The starting design is a 115-residue nanobody that sits against a helix and the neighboring loops of a universal stress protein from Halostella. Every structure and outcome here comes from a structure prediction model, and none has been tested by experiment.

Target sequence: MLYLVGTDSVHTSADICDYLESRLDGDDVVGIAVVESGGGTAERDRREALNVLRVRLSAVATVGTAVRNGTVAEELREAIAERDADELVVCSRRGGPGANLGPGGSVGDLIADPPLPVTVVPRSP

Starting nanobody: EVQLVESGGGLVQAGESLRLSCAASGSIAGFNMLGWYRQPPGKQREGVAAIFSDGHIYYAESVKGRFAISKANAKNTVYLQMNSLRPEDTAVYYCKVRLNGVKYWGQGTQVTVSS

Residues are numbered sequentially along each chain, without an antibody numbering scheme. The binder's CDR2 covers the helix: Phe52 lies against target Arg77, Ala81 and nearby Pro115, His56 against Arg77, and Tyr58 against Glu78, Ala81 and Glu82. Binder Asp54 forms a salt bridge with Arg77, Ser53 hydrogen-bonds to target Asp113, and Asn32 and Met33 of CDR1 rest on Pro115.

In CDR3, Lys96 pairs with target Asp84, Lys103 pairs with Asp84 and Asp86, and Arg98 meets target Leu116 and the Pro115 backbone. From the framework, Tyr37 and Gly47 hydrogen-bond to the target backbone at Ala81 and Glu82, respectively, while Tyr37 and Trp105 touch Asp84. Each variant is built on and compared with the reference, the best design so far.

Problem 1. What does F52D+Y58I+K96Q, spanning CDR2 and CDR3, do to the starting design?

Solution. The variant scores far below it and cannot be placed on the target with confidence. It removes two rings from the helix and the charge that pairs with target Asp84. Any of these losses could be responsible.

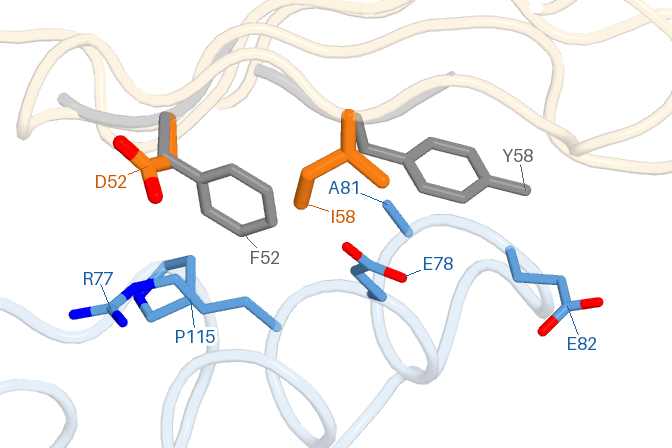
F52D and Y58I overlaid on the reference pose near target Arg77, Ala81 and Glu82, with old side chains gray, new ones orange and target residues blue. The close-ups each come from a single predicted structure, whose polar contacts are dashed; the text follows the consensus of the predictions, so the two can differ.

Problem 2. How does H56Y, a larger ring in CDR2, fare?

Solution. The modelled interface improves, and H56Y is carried forward. Where histidine rests only on target Arg77, tyrosine also reaches Glu74 and Glu78 and hydrogen-bonds to the latter. Covering more of the helix plausibly explains the gain. Elsewhere, binder Arg98 picks up a hydrogen bond to the backbone of target Ala85.

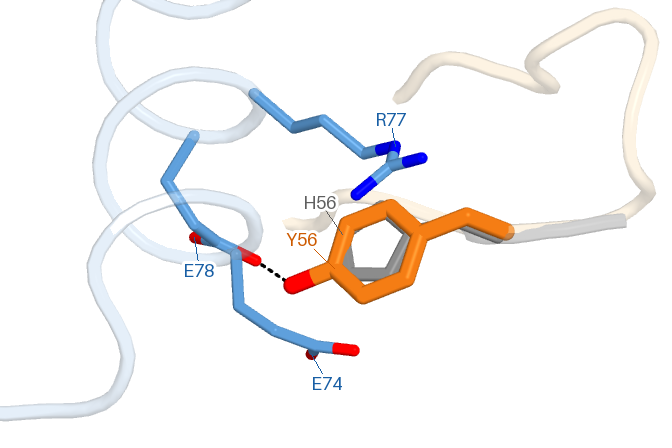
H56Y beside target Glu74, Arg77 and Glu78.

Problem 3. F52K+Y58L+Y59E replaces three CDR2 aromatics. What is the effect?

Solution. It is expected to hurt badly, and no reliable pose emerges. Binder Tyr59 only grazes target Glu78, so losing the packing of Phe52 and Tyr58 is the likelier cause. Lys52 would also bring positive charge near target Arg77.

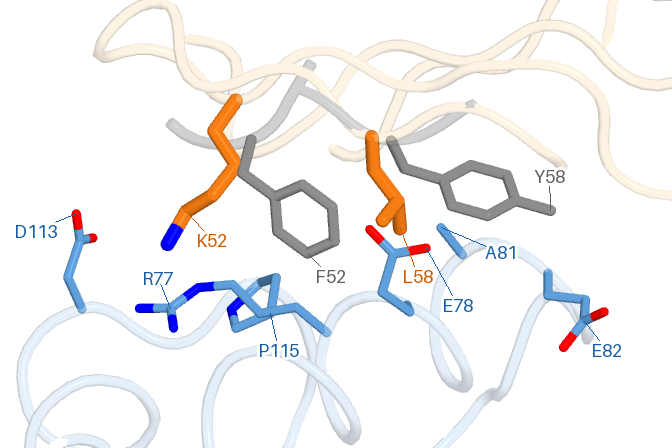
Y58L and F52K overlaid on the reference pose near target Arg77, Glu78, Glu82 and Pro115.

Problem 4. What happens with the CDR2 pair F52H+Y59N?

Solution. This variant comes out far behind in the prediction, with its placement uncertain. Histidine keeps a ring at position 52, but a polar one, which may suit target Ala81 and Pro115 poorly. A cost from Y59N cannot be excluded.

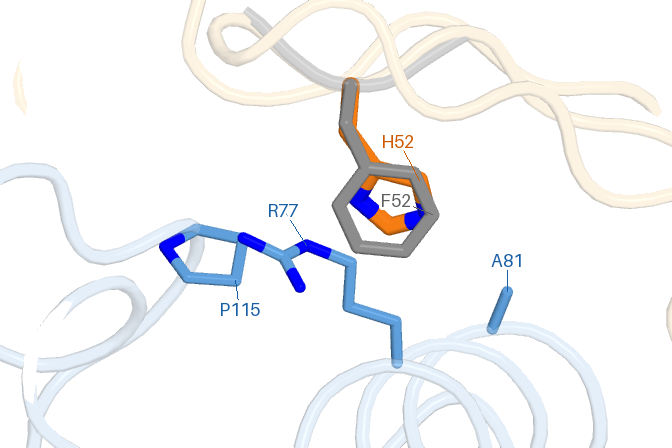
F52H overlaid on the reference pose near target Arg77, Ala81 and Pro115.

Problem 5. Y58R puts a positive charge in CDR2. How does it compare?

Solution. It is predicted to be very harmful, leaving no dependable pose. Arginine might seem a natural partner for target Glu78 and Glu82, but the tyrosine packs against both and against Ala81. That fit apparently matters more than complementary charge.

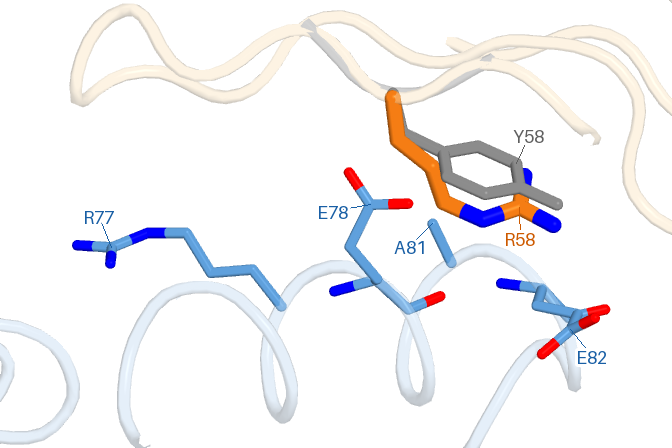
Y58R overlaid on the reference pose near target Glu78, Ala81 and Glu82.

Problem 6. What follows from M33T+Y56F+Y58L, in CDR1 and CDR2?

Solution. The variant scores far below the reference and finds no convincing placement. Binder Met33 has only glancing contacts here, Phe56 lacks the hydroxyl that bonds to target Glu78, and Leu58 lacks a ring. Given Y58R, position 58 is a reasonable suspect, though this variant does not isolate it.

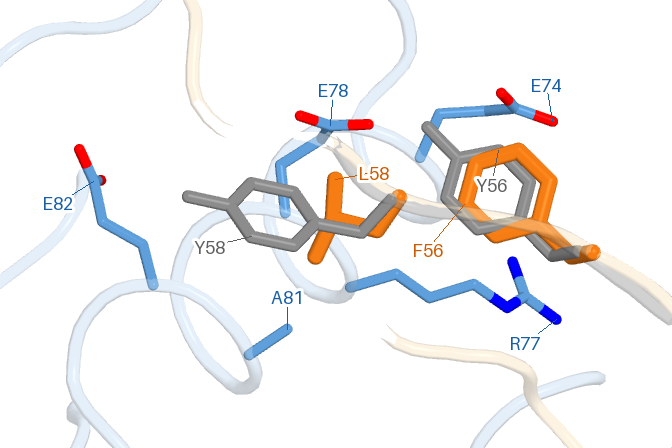
Y58L and Y56F overlaid on the reference pose near target Glu74, Glu78 and Glu82.

Problem 7. How does A50S+F52L+Y58H, all in CDR2, perform?

Solution. It is expected to hurt greatly, and its pose is unreliable. Binder Ala50 merely brushes target Ala81, whereas Phe52 and Tyr58 both press on it. Shrinking both large side chains may loosen the cover over this part of the helix.

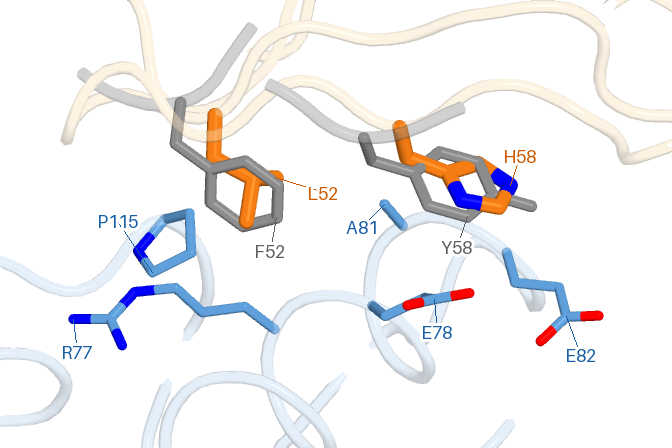
Y58H and F52L with target Arg77, Glu78, Ala81, Glu82 and Pro115.

Problem 8. Y56D+I57S makes two CDR2 neighbors small and polar. What results?

Solution. The prediction puts it far behind, without a trustworthy pose. Aspartate gives up the tyrosine's broad contact and would sit near target Glu74 and Glu78, which probably repel it. Binder Ile57 hardly reaches the target, but replacing it could affect the loop's shape.

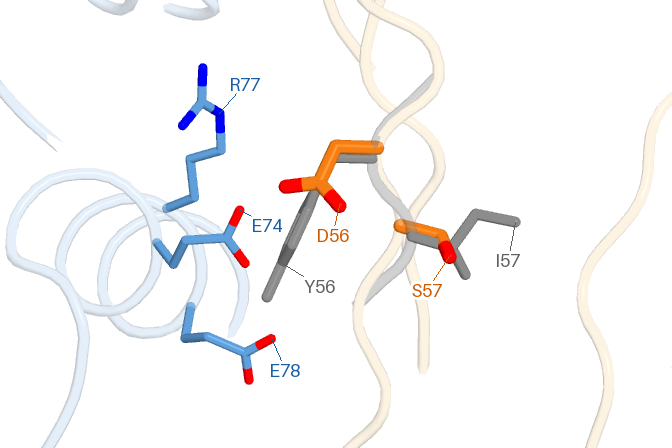
Y56D and I57S overlaid on the reference pose near target Glu74, Arg77 and Glu78.

Problem 9. What about N32D+S53I+R98L, one substitution in each CDR?

Solution. Together they are predicted to be very harmful, and the binder's position becomes uncertain. Ile53 cannot make serine's hydrogen bond to target Asp113, nor can Leu98 make arginine's to the Ala85 backbone. Asp32 adds negative charge facing an already acidic site. Their separate costs are unknown.

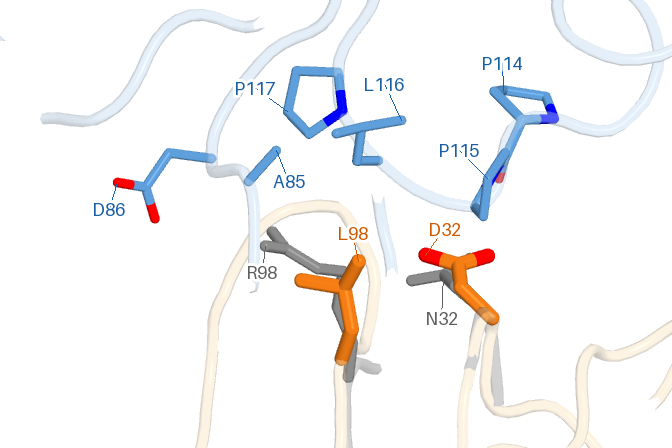
R98L and N32D overlaid on the reference pose near target Ala85, Asp86, Pro115 and Leu116.

Problem 10. Where does D54E+Y58L, in CDR2, stand against the reference?

Solution. It scores far below, with no settled pose. Glutamate keeps the charge that pairs with target Arg77, though on a longer side chain. Suspicion therefore falls more on the loss of binder Tyr58, whose flat ring leucine cannot reproduce.

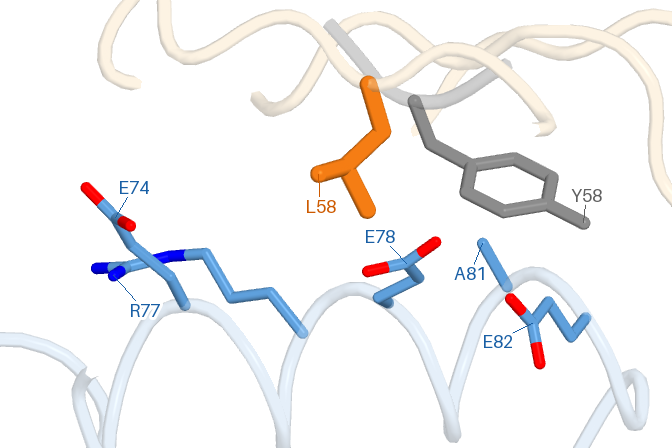
Y58L with target Glu78, Ala81 and Glu82.

Problem 11. What does the adjacent CDR2 pair F52L+S53P do?

Solution. It is predicted to be harmless but no better, so the reference stays. Leu52 keeps contact with target Arg77 and Pro115 while losing Ala81. Pro53 trades the hydrogen bond to target Asp113 for packing on Asp113 and Pro115. A nonaromatic hydrophobe can thus serve at position 52, at least beside a proline that may compensate.

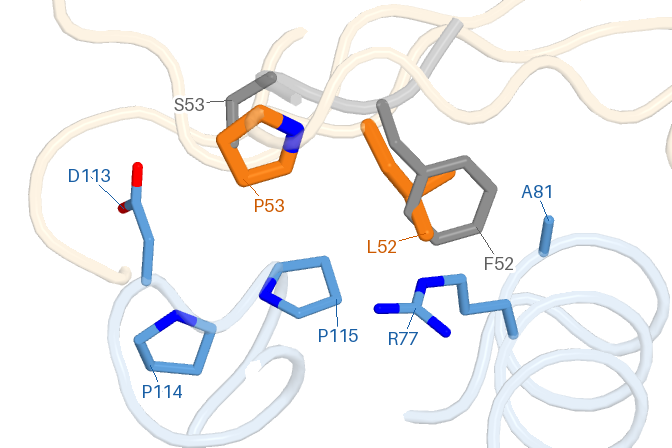
F52L and S53P with target Arg77, Ala81, Asp113 and Pro115.

Problem 12. N32G+D54N removes a CDR1 side chain and a CDR2 charge. How does it fare?

Solution. The pair comes out ahead in the prediction and joins H56Y in the reference. Gly32 now only skims target Pro115, and Asn54 gives up the salt bridge, staying loosely near target Arg77 and Asp113. These losses do not explain the gain. Binder Phe52, however, newly reaches target Ile80, so the loops may settle more favorably, and shedding negative charge may suit this acidic surface.

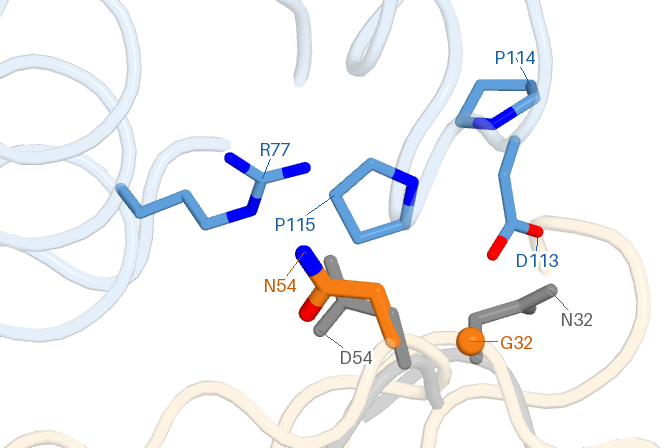
D54N and N32G with target Arg77, Asp113 and Pro115.

Problem 13. What is the effect of K103H in CDR3?

Solution. This single substitution is expected to hurt severely, and the model cannot place the binder reliably. Lys103 forms salt bridges with target Asp84 and Asp86. Histidine is shorter and mostly neutral, so it probably sustains neither.

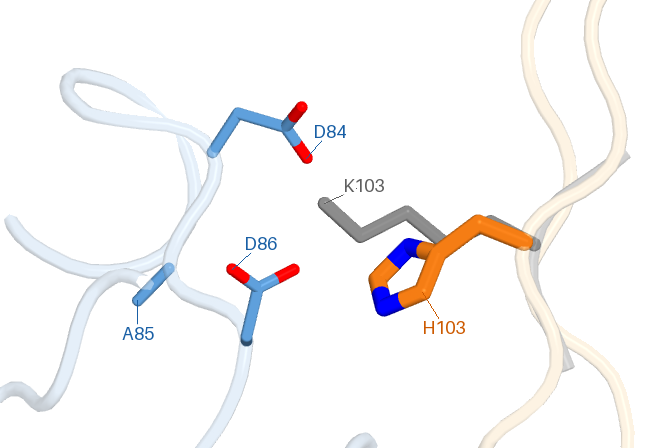
K103H overlaid on the reference pose near target Asp84, Ala85 and Asp86.

Problem 14. Y58W enlarges a CDR2 aromatic. What happens?

Solution. The modelled interface deteriorates, though less than with Y58R. Tryptophan still lies against target Glu78, Ala81 and Glu82, but binder Phe52 loses its contact with target Ile80. The bulkier ring may shift how CDR2 seats on the helix.

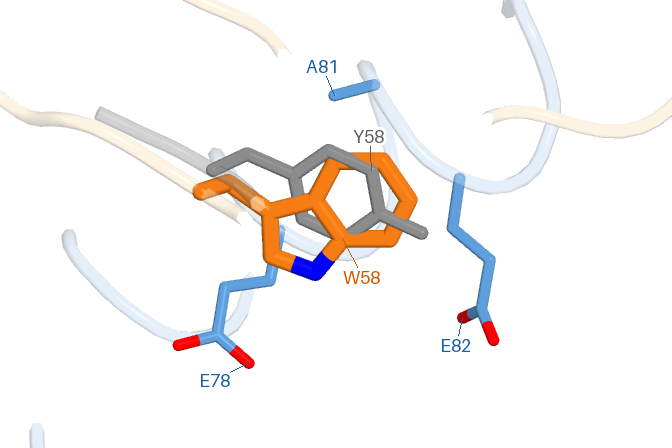
Y58W beside target Glu78, Ala81 and Glu82.

Problem 15. How does a small amide at the same position, Y58N, compare?

Solution. It scores far below the reference and yields no credible pose. Asparagine can hydrogen-bond but likely offers too little surface to span target Glu78, Ala81 and Glu82. With the arginine and tryptophan variants, this suggests a need for a ring of tyrosine's size.

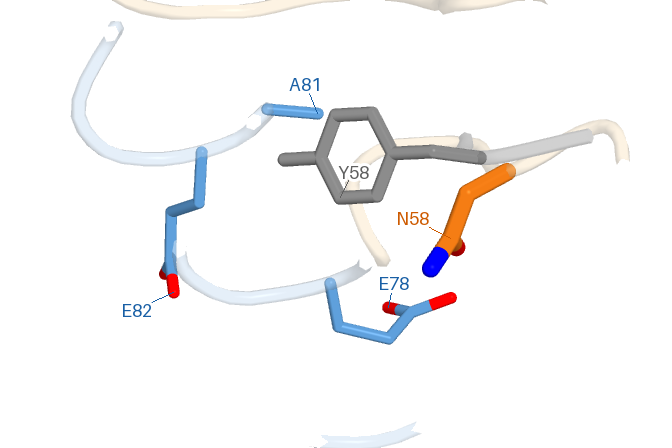
Y58N overlaid on the reference pose near target Glu78, Ala81 and Glu82.

Problem 16. What comes of N54K+Y56R+R98Y, across CDR2 and CDR3?

Solution. The combination is predicted to be very harmful, with the pose left in doubt. It puts two positive side chains near target Arg77, removes the Tyr56 ring from the helix, and replaces the arginine that meets target Ala85 and Leu116. Repulsion and lost contacts could both contribute.

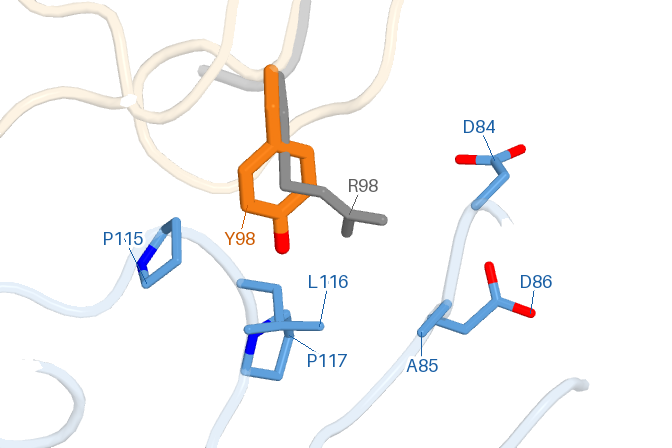
R98Y overlaid on the reference pose near target Ala85, Asp86 and Leu116.

Problem 17. How does M33I+A50N+V102G, involving all three CDRs, perform?

Solution. It is expected to help and becomes the reference. Ile33 rests on target Pro115, whereas Met33 in the previous reference lies on Ile80 and Ala81. Asn50 makes fuller contact with Ala81 than alanine does. Position 102 has no stable target contact before or after, though glycine may let CDR3 adjust. Binder Arg98 gains a salt bridge with target Asp86, while Ser53 loses its hydrogen bond to target Asp113. No one substitution can be credited.

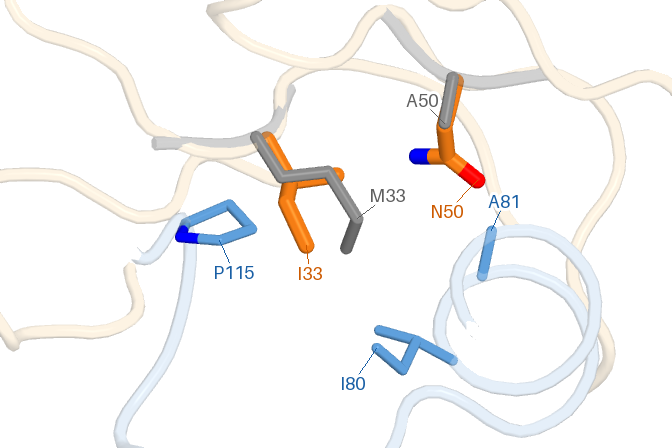
M33I and A50N with target Ile80, Ala81 and Pro115.

Problem 18. Y56I puts a branched hydrophobe in CDR2. What results?

Solution. The modelled interface deteriorates sharply. Isoleucine retains target Arg77 but loses Glu74 and Glu78, including the hydrogen bond, and binder Phe52 no longer reaches target Ile80. Hydrophobicity alone appears insufficient at position 56.

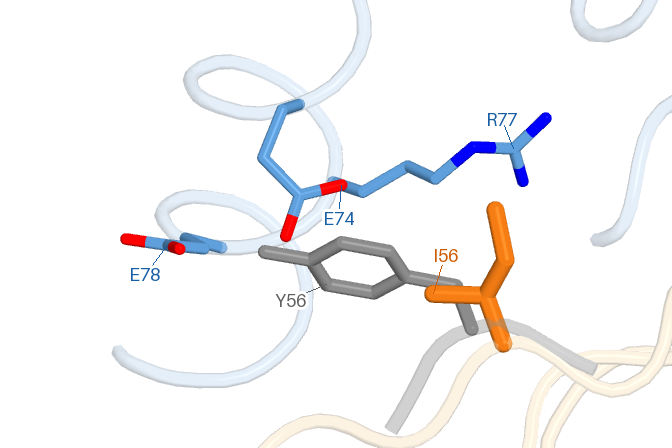
Y56I beside target Glu74, Arg77 and Glu78.

Problem 19. What does Y56F, which removes that tyrosine's hydroxyl, do?

Solution. It scores about level with the reference, which is kept. Phenylalanine loses the hydrogen bond but still covers target Glu74, Arg77 and Glu78. Set beside Y56I, this suggests that the broad ring supplies most of tyrosine's benefit.

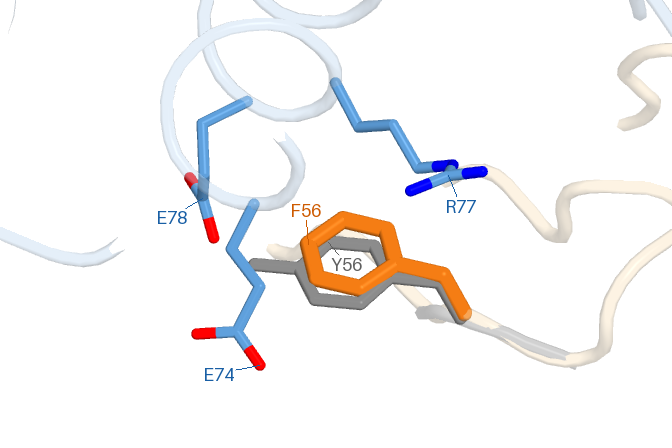
Y56F beside target Glu74, Arg77 and Glu78.

The best design overall is N32G+M33I+A50N+D54N+H56Y+V102G. It scores far above the starting design, and its interface is predicted with confidence.

Final sequence: EVQLVESGGGLVQAGESLRLSCAASGSIAGFGILGWYRQPPGKQREGVANIFSNGYIYYAESVKGRFAISKANAKNTVYLQMNSLRPEDTAVYYCKVRLNGGKYWGQGTQVTVSS

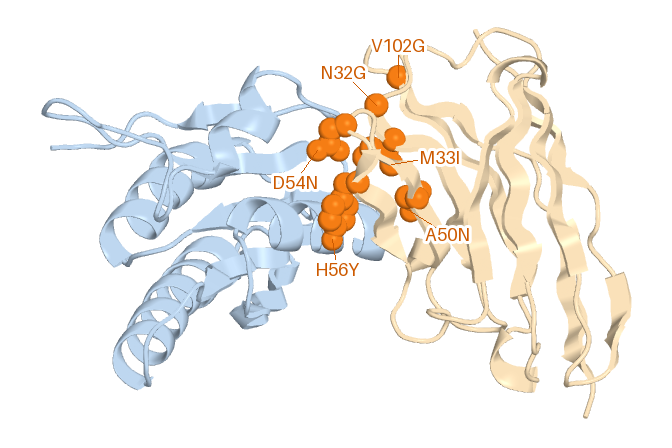
The whole final complex, with the target pale blue, the binder pale orange and the side chains that differ from the start as orange spheres.

Against this target, the predictions favor broad packing on the helix and positive charge at the adjoining acidic loop. On the helix, they prefer tyrosine at binder position 58 and tyrosine or phenylalanine at 56. Position 52 appears to need a hydrophobe between target Arg77 and Pro115: phenylalanine, or leucine when accompanied by Pro53. At target Asp84 and Asp86, the favored design keeps binder Lys96, Arg98 and Lys103, of which only Lys103 is tested alone. Framework Tyr37, Gly47 and Trp105 complete the interface but are never varied.

Around this core, the predictions favor Gly32 with Asn54, and Ile33 with Asn50 and Gly102, even at the price of the salt bridge to target Arg77 and the hydrogen bond to Asp113. They argue against replacing binder Lys103 with histidine, enlarging Tyr58, or exchanging the rings at 56 and 58 for small, aliphatic or charged side chains, even where the charge looks complementary.